The binder, a nanobody, covers a patch of strands and adjoining loops on an FHA domain-containing protein from Variovorax. This surface mixes aromatic and aliphatic side chains with charged ones. All structures and outcomes here are computed rather than measured, with each effect on binding inferred from how a predicted complex scores at its interface.

Target sequence: MARLLLMRKNRSPKQIDLSGERTLIGRDASNDVRIDHPRVSRNHVELRVEGTTTWLIDLGSRNGTVVNGHLVKHWALHHGDVVQLGDCTIRFLTRHTHFELPKELALAD

Starting binder sequence: QVQLVESGGGLVQAGGSLRLSCAASRYTSSIAVMAWFRRAPGKEREFVAAIIWPFGETYYADSVKGRFTISRDHAKNTVSLQMNSLRPEDTAVYYCAILSPNSVGYREEDADYWGQGTRVTVSA

Computed backbone of the complex, before any changes:
């Protein structure tokens, strides 16, 4: 399952697990992921799953949506993509098989 | 090989309407974004309208917003551009294109495939 790592200035990072085919992100309380920040639009972006691909679609945001430094209207997200909404940064992470244990720990088995 | 075939161009009086159509054939990948661009004489190709194929979200250049409507027919792999309230400055060759899903700013270098174009002339 995909995850978001939400990074805001002067706050601890927050991980959010994505569980549906649609995820609404914005300032308004009705969003699935609420970001209460003045430069984030009430309904800022929507994440939509199509097959194995998660699309980011900007919903007409006031300040725009930046992915990997590019101002975009839509983007097919890949693991590690960096999304900026106003002053807030979100890293898109996909689930991987469990990473291998360090060599030292694997030998202790 | 991918083919994009535009149709519907022609001569029309200012204030009139035209509907352009573009059919995609032999496309083996999922279509991500379909778009219309245009080239006026002596100018570079500019973005007109786009539609995200799986979801139907639409985007327009400011110069055509409110006058042009892009639409899709999923079953026929076609997009259409309804052009209303045409002006002489809309005179151009109109091109259909398929863009990659991660197009930045709808620039012509983001297009993977182009049609041959259909000419639209708007007389004063």
């Amino acid at each position: 399952m995909a995850r978001l790592l939400l990074m805001r200035k002067n706050r601890s990072p927050k991980q959010i697990d994505l569980s549906g085919e649609r995820t609404l992100i914005g300032r308004d309380a009705s969003n699935d992921v609420r970001i209460d920040h003045p430069r984030v639009s009430r309904n800022h972006v929507e994440l939509r799953v199509e097959g194995t691909t998660t699309w980011l679609i900007d919903l007409g945001s006031r300040n725009g949506t930046v992915v990997n430094g590019h101002l975009v209207k839509h983007w097919a997200l890949h693991h590690g993509d960096v999304v900026q909404l106003g002053d807030c940064t979100i890293r898109f992470l996909t689930r991987h098989t469990h990473f291998e244990l360090p060599k030292e720990l694997a030998l202790a088995d | 090989q991918v083919q994009l075939v535009e149709s519907g161009g022609g001569l029309v009086q200012a204030g009139g309407s035209l509907r352009l159509s573009c059919a995609a054939s032999r496309y083996t990948s999922s279509i991500a974004v379909m778009a219309w661009f245009r080239r006026a004489p002596g100018k570079e190709r500019e973005f007109v309208a786009a539609i995200i194929w799986p979801f139907g979200e639409t985007y327009y250049a400011d110069s055509v917003k409110g006058r042009f409507t892009i639409s899709r027919d999923h079953a026929k792999n076609t997009v259409s551009l309804q052009m209303n309230s045409l002006r002489p400055e809309d005179t151009a060759v109109y091109y259909c294109a398929i863009l990659s899903p991660n197009s930045v700013g709808y620039r012509e270098e983001d297009a993977d495939y182009w049609g041959q174009g259909t000419r639209v002339t708007v007389s004063a």

Residues are numbered sequentially along each chain, not by an antibody scheme. At the start, the binder's CDR1 loop rests on target Trp55, CDR2 reaches from Arg48 and Glu50 across Trp55 and Ile57 to Lys73 and His74, and CDR3 meets Trp55, His70 and His74 through Ala76.

## Mutant 1

Q: What does changing binder Asn102 to Phe, in CDR3, do?

A: It is predicted to weaken binding greatly. Asn102 lies against target Trp75 and Ala76 and hydrogen-bonds to the Ala76 backbone. The mutant has no reliable pose, perhaps because phenylalanine is bulkier and its side chain cannot make that bond.

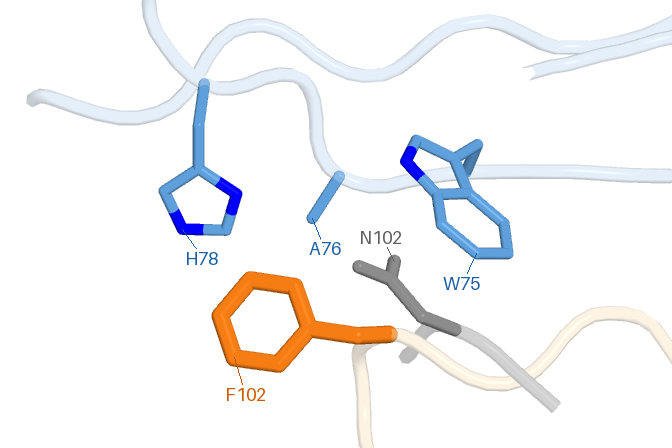
Binder Asn102 (gray) to Phe (orange), with target Trp75, Ala76 and His78 in blue. Dashes in these pictures mark polar contacts in a single prediction; the text counts only contacts that most of the models share.

## Mutant 2

Q: How does binder Asn102 to His fare?

A: It scores far below the starting design. Histidine can donate a hydrogen bond, but no dependable complex emerges. Its ring may fit less easily than asparagine beside target Trp75 and Ala76.

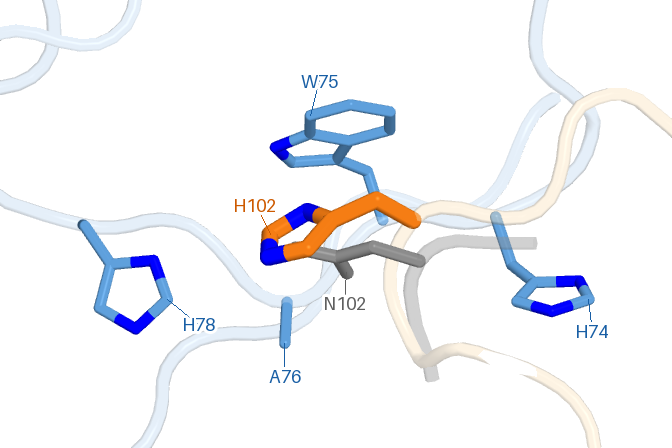
Binder Asn102 to His, with target His74, Trp75, Ala76 and His78.

## Mutant 3

Q: What follows from binder Pro101 to Tyr, in CDR3?

A: The edit is computed to be strongly unfavorable. Pro101 touches target Trp55 and Ala76, and its backbone hydrogen-bonds to His74. The mutant's placement is uncertain, but tyrosine plausibly crowds this spot and loosens a loop that proline held in shape.

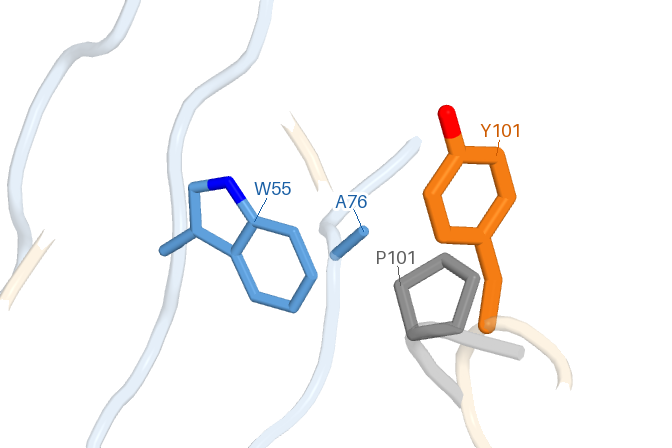
Binder Pro101 to Tyr, beside target Trp55 and Ala76.

## Mutant 4

Q: What if binder Val33 to Ala, in CDR1, is paired with Tyr59 to His, in CDR2?

A: The pair is predicted to impair binding severely. Val33 rests on target Trp55, and Tyr59 on Lys73 and His74. Smaller side chains may cover these less well, but there is no trustworthy pose, and neither edit can be blamed alone.

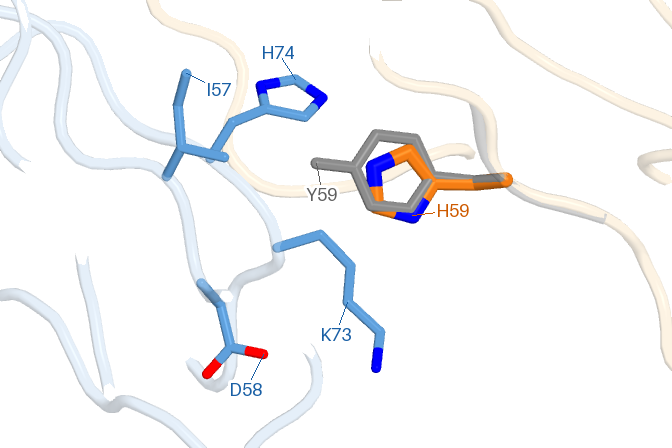
Binder Tyr59 to His, with target Ile57, Asp58, Lys73 and His74.

## Mutant 5

Q: How does binder Asn102 to Val compare with the starting design?

A: This mutant is predicted to bind far more weakly, and it cannot be placed reliably. Valine is close to asparagine in size but cannot hydrogen-bond through its side chain to target Ala76, which suggests that compactness alone is not enough.

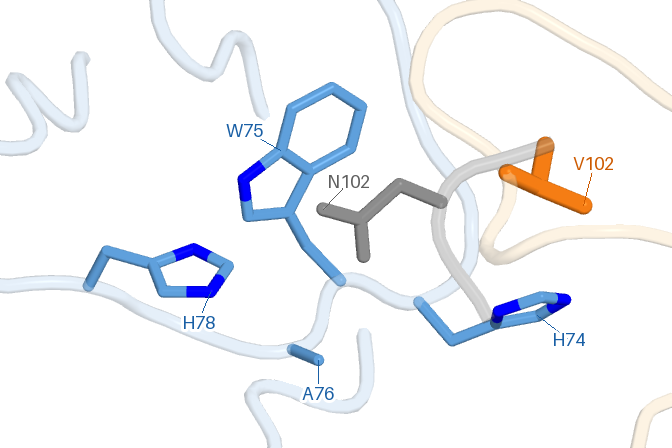
Binder Asn102 to Val, with target His74, Trp75, Ala76 and His78.

## Mutant 6

Q: What comes of binder Ile31 to Leu, in CDR1, together with Ile52 to Leu, in CDR2?

A: The pair is predicted to improve binding, and both edits are carried forward. Ile31 has no consistent contact, whereas Leu31 reaches target Thr53 and Trp55. Leu52 meets target Trp55, Ile57 and His74, as isoleucine does. Meanwhile, binder Ala32 eases away from target Trp55, and binder Pro101 loses its Ala76 contact and its hydrogen bond to His74. Leucine's different branching may suit the surface around Trp55, though the two effects cannot be separated.

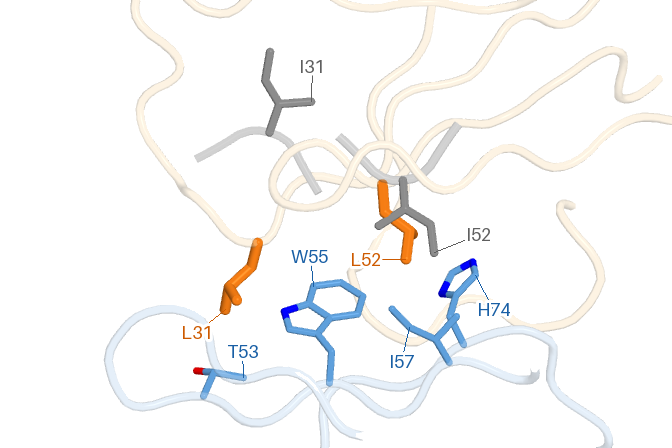
Binder Ile52 to Leu and Ile31 to Leu, with target Thr53, Trp55, Ile57 and His74.

## Mutant 7

Q: With both leucines present, what does binder Asn102 to His do?

A: It scores far below the best design so far. Asn102 still contacts target Trp75 and bonds to the Ala76 backbone in that design, while the histidine mutant finds no convincing pose. The ring's shape may again be the difficulty.

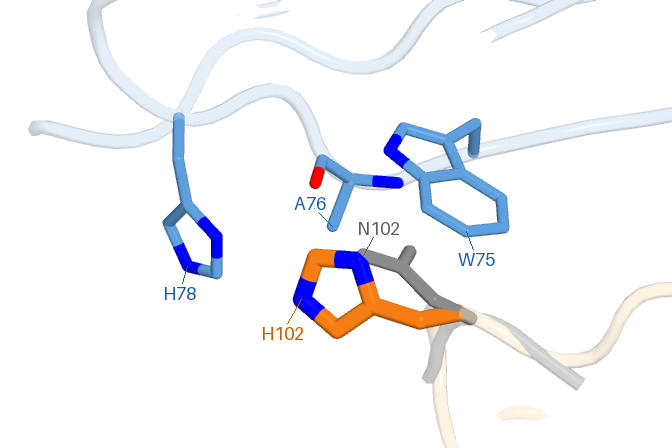
Binder Asn102 to His, near target Trp75, Ala76 and His78.

## Mutant 8

Q: What is the effect of binder Leu52 to Asn?

A: Binding is predicted to weaken sharply. Leu52 sits against target Trp55, Ile57 and His74, a largely hydrophobic cluster. The mutant's pose is unresolved, but a polar amide would probably give up water here for little in return.

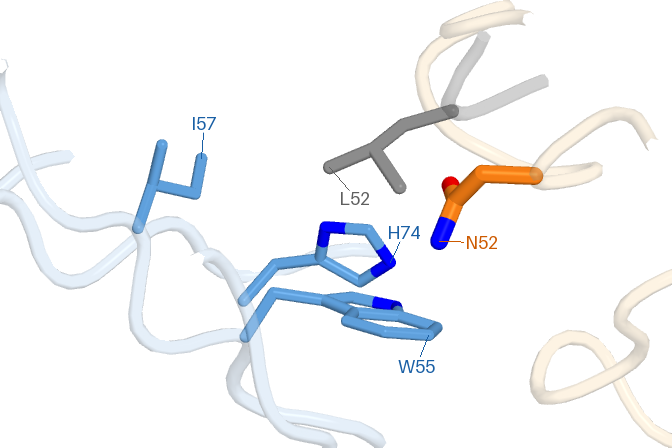
Binder Leu52 to Asn, with target Trp55, Ile57 and His74.

## Mutant 9

Q: How does binder Ser103 to Val, in CDR3, turn out?

A: It is computed to be favorable and is kept. Ser103 only grazes target His74, and valine brushes Val72, His74 and Trp75. The backbone of binder Pro101 also regains its hydrogen bond to target His74. Valine's light contacts explain little, so its branched side chain may instead help by steadying the loop.

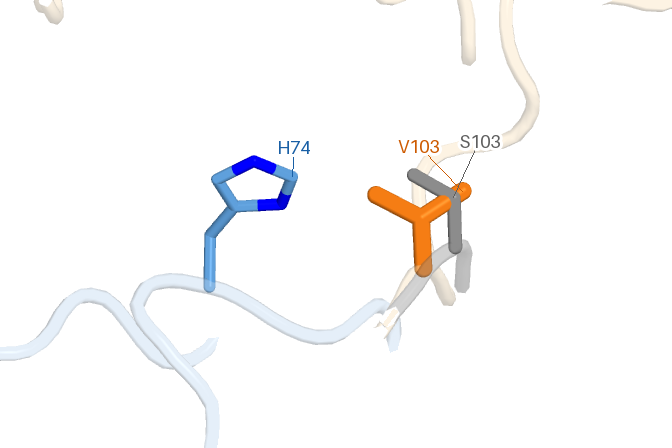
Binder Ser103 to Val, beside target His74.

## Mutant 10

Q: What happens with binder Pro101 to Asp plus Tyr106 to Thr, both in CDR3?

A: The mutant is predicted to bind much more weakly. In the best design so far, Pro101 and Tyr106 both hydrogen-bond to target His74, and Tyr106 also leans against it. No reliable complex is found, which could reflect lost rigidity, added charge or the missing aromatic ring.

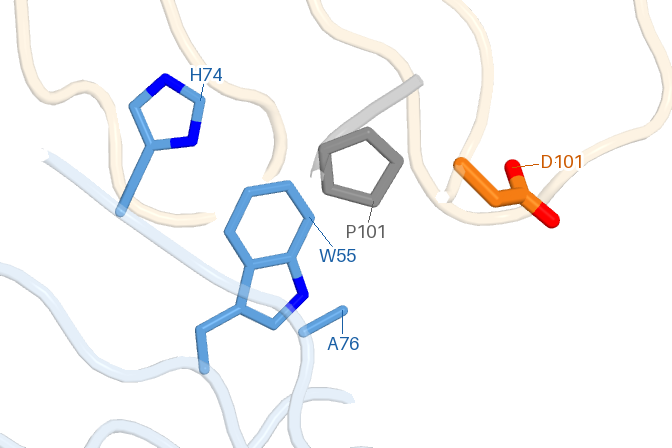
Binder Pro101 to Asp, with target Trp55, His74 and Ala76.

## Mutant 11

Q: How do binder Val104 to Ser and Tyr106 to Phe fare together in CDR3?

A: They are computed to be highly unfavorable. Serine offers less nonpolar surface than Val104 presents to target His70, and phenylalanine lacks the hydroxyl for Tyr106's hydrogen bond to target His74. Either loss might matter, but the mutant has no dependable pose to inspect.

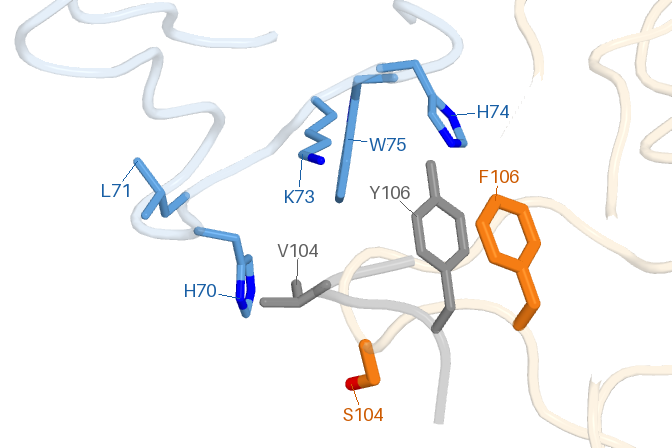
Binder Tyr106 to Phe and Val104 to Ser, with target His70, Leu71, Lys73, His74 and Trp75.

## Mutant 12

Q: What results from binder Ala32 to Phe, in CDR1, with Tyr59 to Ala, in CDR2?

A: This mutant scores far below the best design so far. Ala32 only skims target Trp55, where a large ring might not fit, and trimming Tyr59 removes the ring that covers target Lys73 and His74. With two edits and an uncertain pose, the cause stays open.

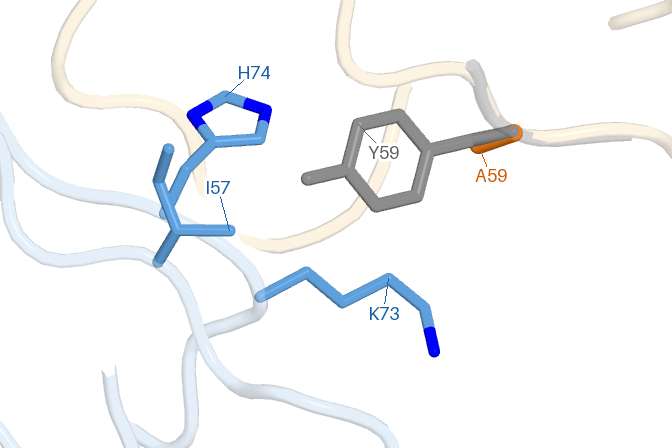
Binder Tyr59 to Ala, with target Ile57, Lys73 and His74.

## Mutant 13

Q: Now that the binder carries Val103, how does Asn102 to His fare?

A: It is predicted to impair binding greatly. His102 keeps the contact with target Trp75 and the bond to the Ala76 backbone, while trading its packing against Ala76 for contact and a hydrogen bond with His78. Binder Val33 gains contact with target His74, but binder Pro101 loses its bond to that residue. Accommodating the ring may cost more than the new contacts repay.

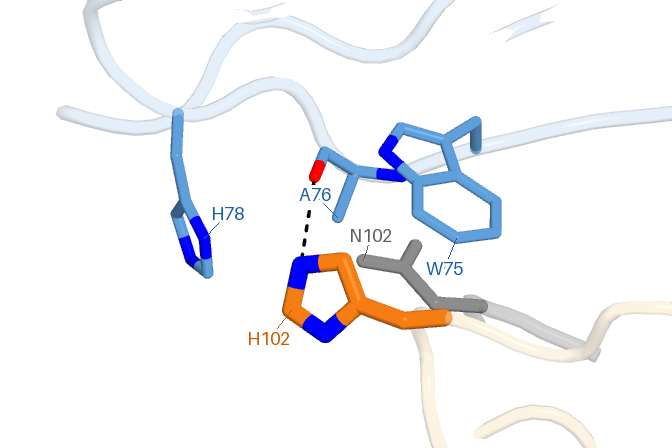
Binder Asn102 to His, alongside target Trp75, Ala76 and His78.

## Mutant 14

Q: What does binder Glu57 to Tyr, in CDR2, do?

A: It is predicted to strengthen binding and is carried forward. Glu57 forms a salt bridge with target Arg48 and touches target Ile57. Tyrosine keeps the latter contact and hydrogen-bonds to target Glu46 instead. Elsewhere, binder Ala32 settles back onto target Trp55, binder Leu31 leaves Thr53 and Trp55, and binder Pro101 also leaves Trp55. Tyrosine may suit this mixed surface by offering a ring to the isoleucine and a hydroxyl to the glutamate.

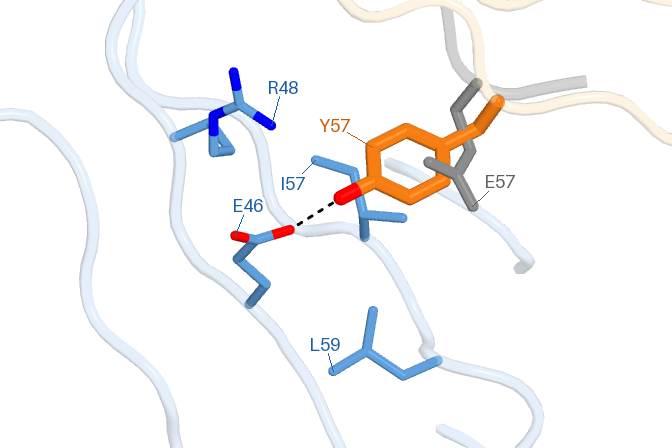
Binder Glu57 to Tyr, with target Glu46, Arg48, Ile57 and Leu59.

## Mutant 15

Q: With Tyr57 in the binder, what does Asn102 to His do?

A: The mutant scores below the best design so far. Like asparagine, histidine contacts target Trp75 and Ala76 and bonds to the Ala76 backbone. Binder Val33, Phe55 and Pro101 even gain contacts with target His74, Val49 and Trp55, respectively. The contacts do not explain the decline.

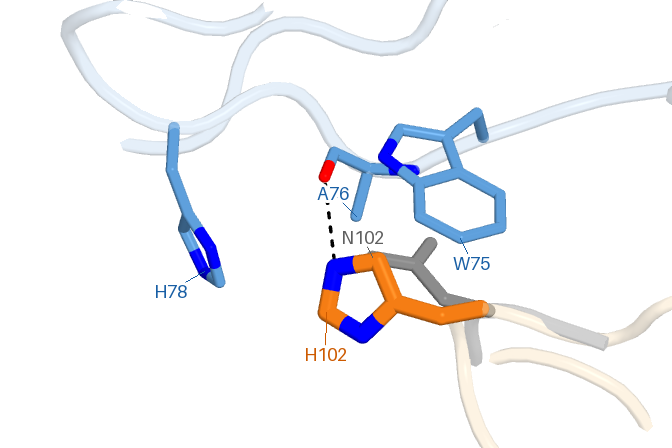
Binder Asn102 to His, with target Trp75, Ala76 and His78.

## Mutant 16

Q: What is the effect of binder Asn102 to Asp?

A: It is computed to be strongly unfavorable. Asp102 still touches target Trp75 but loses both the contact and the hydrogen bond with Ala76. In CDR1, Ser30 meets target Glu50 and Leu31 returns to target Thr53 and Trp55, while Ala32 leaves Trp55. Aspartate nearly matches asparagine in shape, so its charge and lack of a side-chain hydrogen-bond donor are the likely problems.

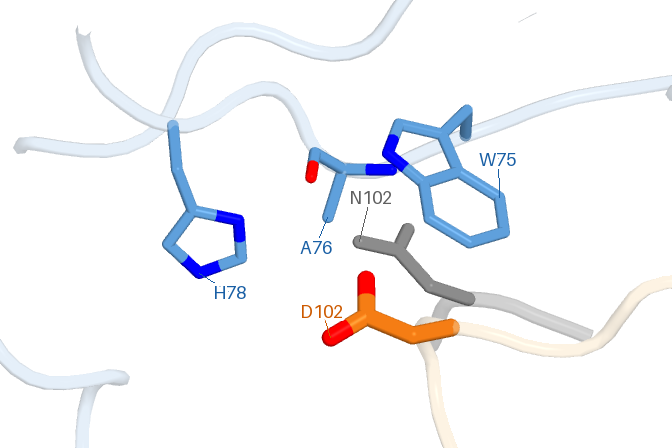
Binder Asn102 to Asp, with target Trp75, Ala76 and His78.

## The best design

Mutant 14 is the best overall. It combines Ile31 to Leu, Ile52 to Leu, Glu57 to Tyr and Ser103 to Val, has a confidently modelled interface, and is predicted to bind far more tightly than the start.

Final binder sequence: QVQLVESGGGLVQAGGSLRLSCAASRYTSSLAVMAWFRRAPGKEREFVAAILWPFGYTYYADSVKGRFTISRDHAKNTVSLQMNSLRPEDTAVYYCAILSPNVVGYREEDADYWGQGTRVTVSA

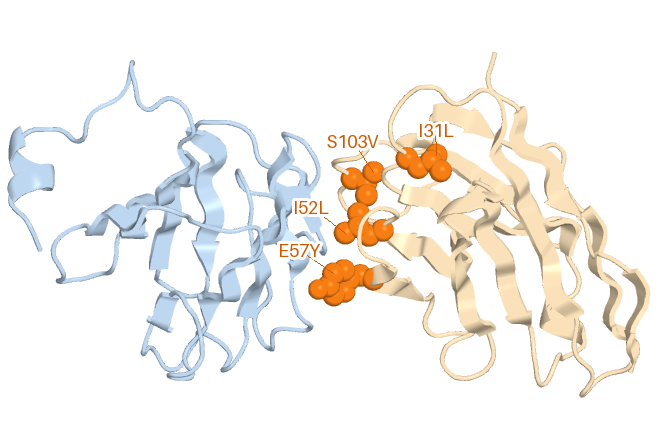
The final complex, with the target pale blue, the binder pale orange and the side chains that differ from the start as orange spheres.

## What this target wants

In CDR2, the predictions favor hydrophobic and aromatic side chains. Binder Leu52 and Phe55 cover target Trp55 and Ile57, with Pro54 against Glu50 and Tyr59 over Lys73 and His74. At binder position 57, a tyrosine reaching target Glu46 is preferred to a glutamate paired with Arg48. Ala32 adds a CDR1 contact with target Trp55.

In CDR3, the predictions favor Asn102, a compact, neutral hydrogen-bond partner for the target's Ala76 backbone, flanked by Pro101 and Val103, which may shape the loop. Binder Val104 covers target His70, and Tyr106 bonds to His74.

The predictions argue against Phe, His, Val or Asp at binder position 102, Tyr at 101 and Asn at 52. They also support keeping binder Ala32, Val33, Tyr59, Val104 and Tyr106, though that evidence comes only from paired edits.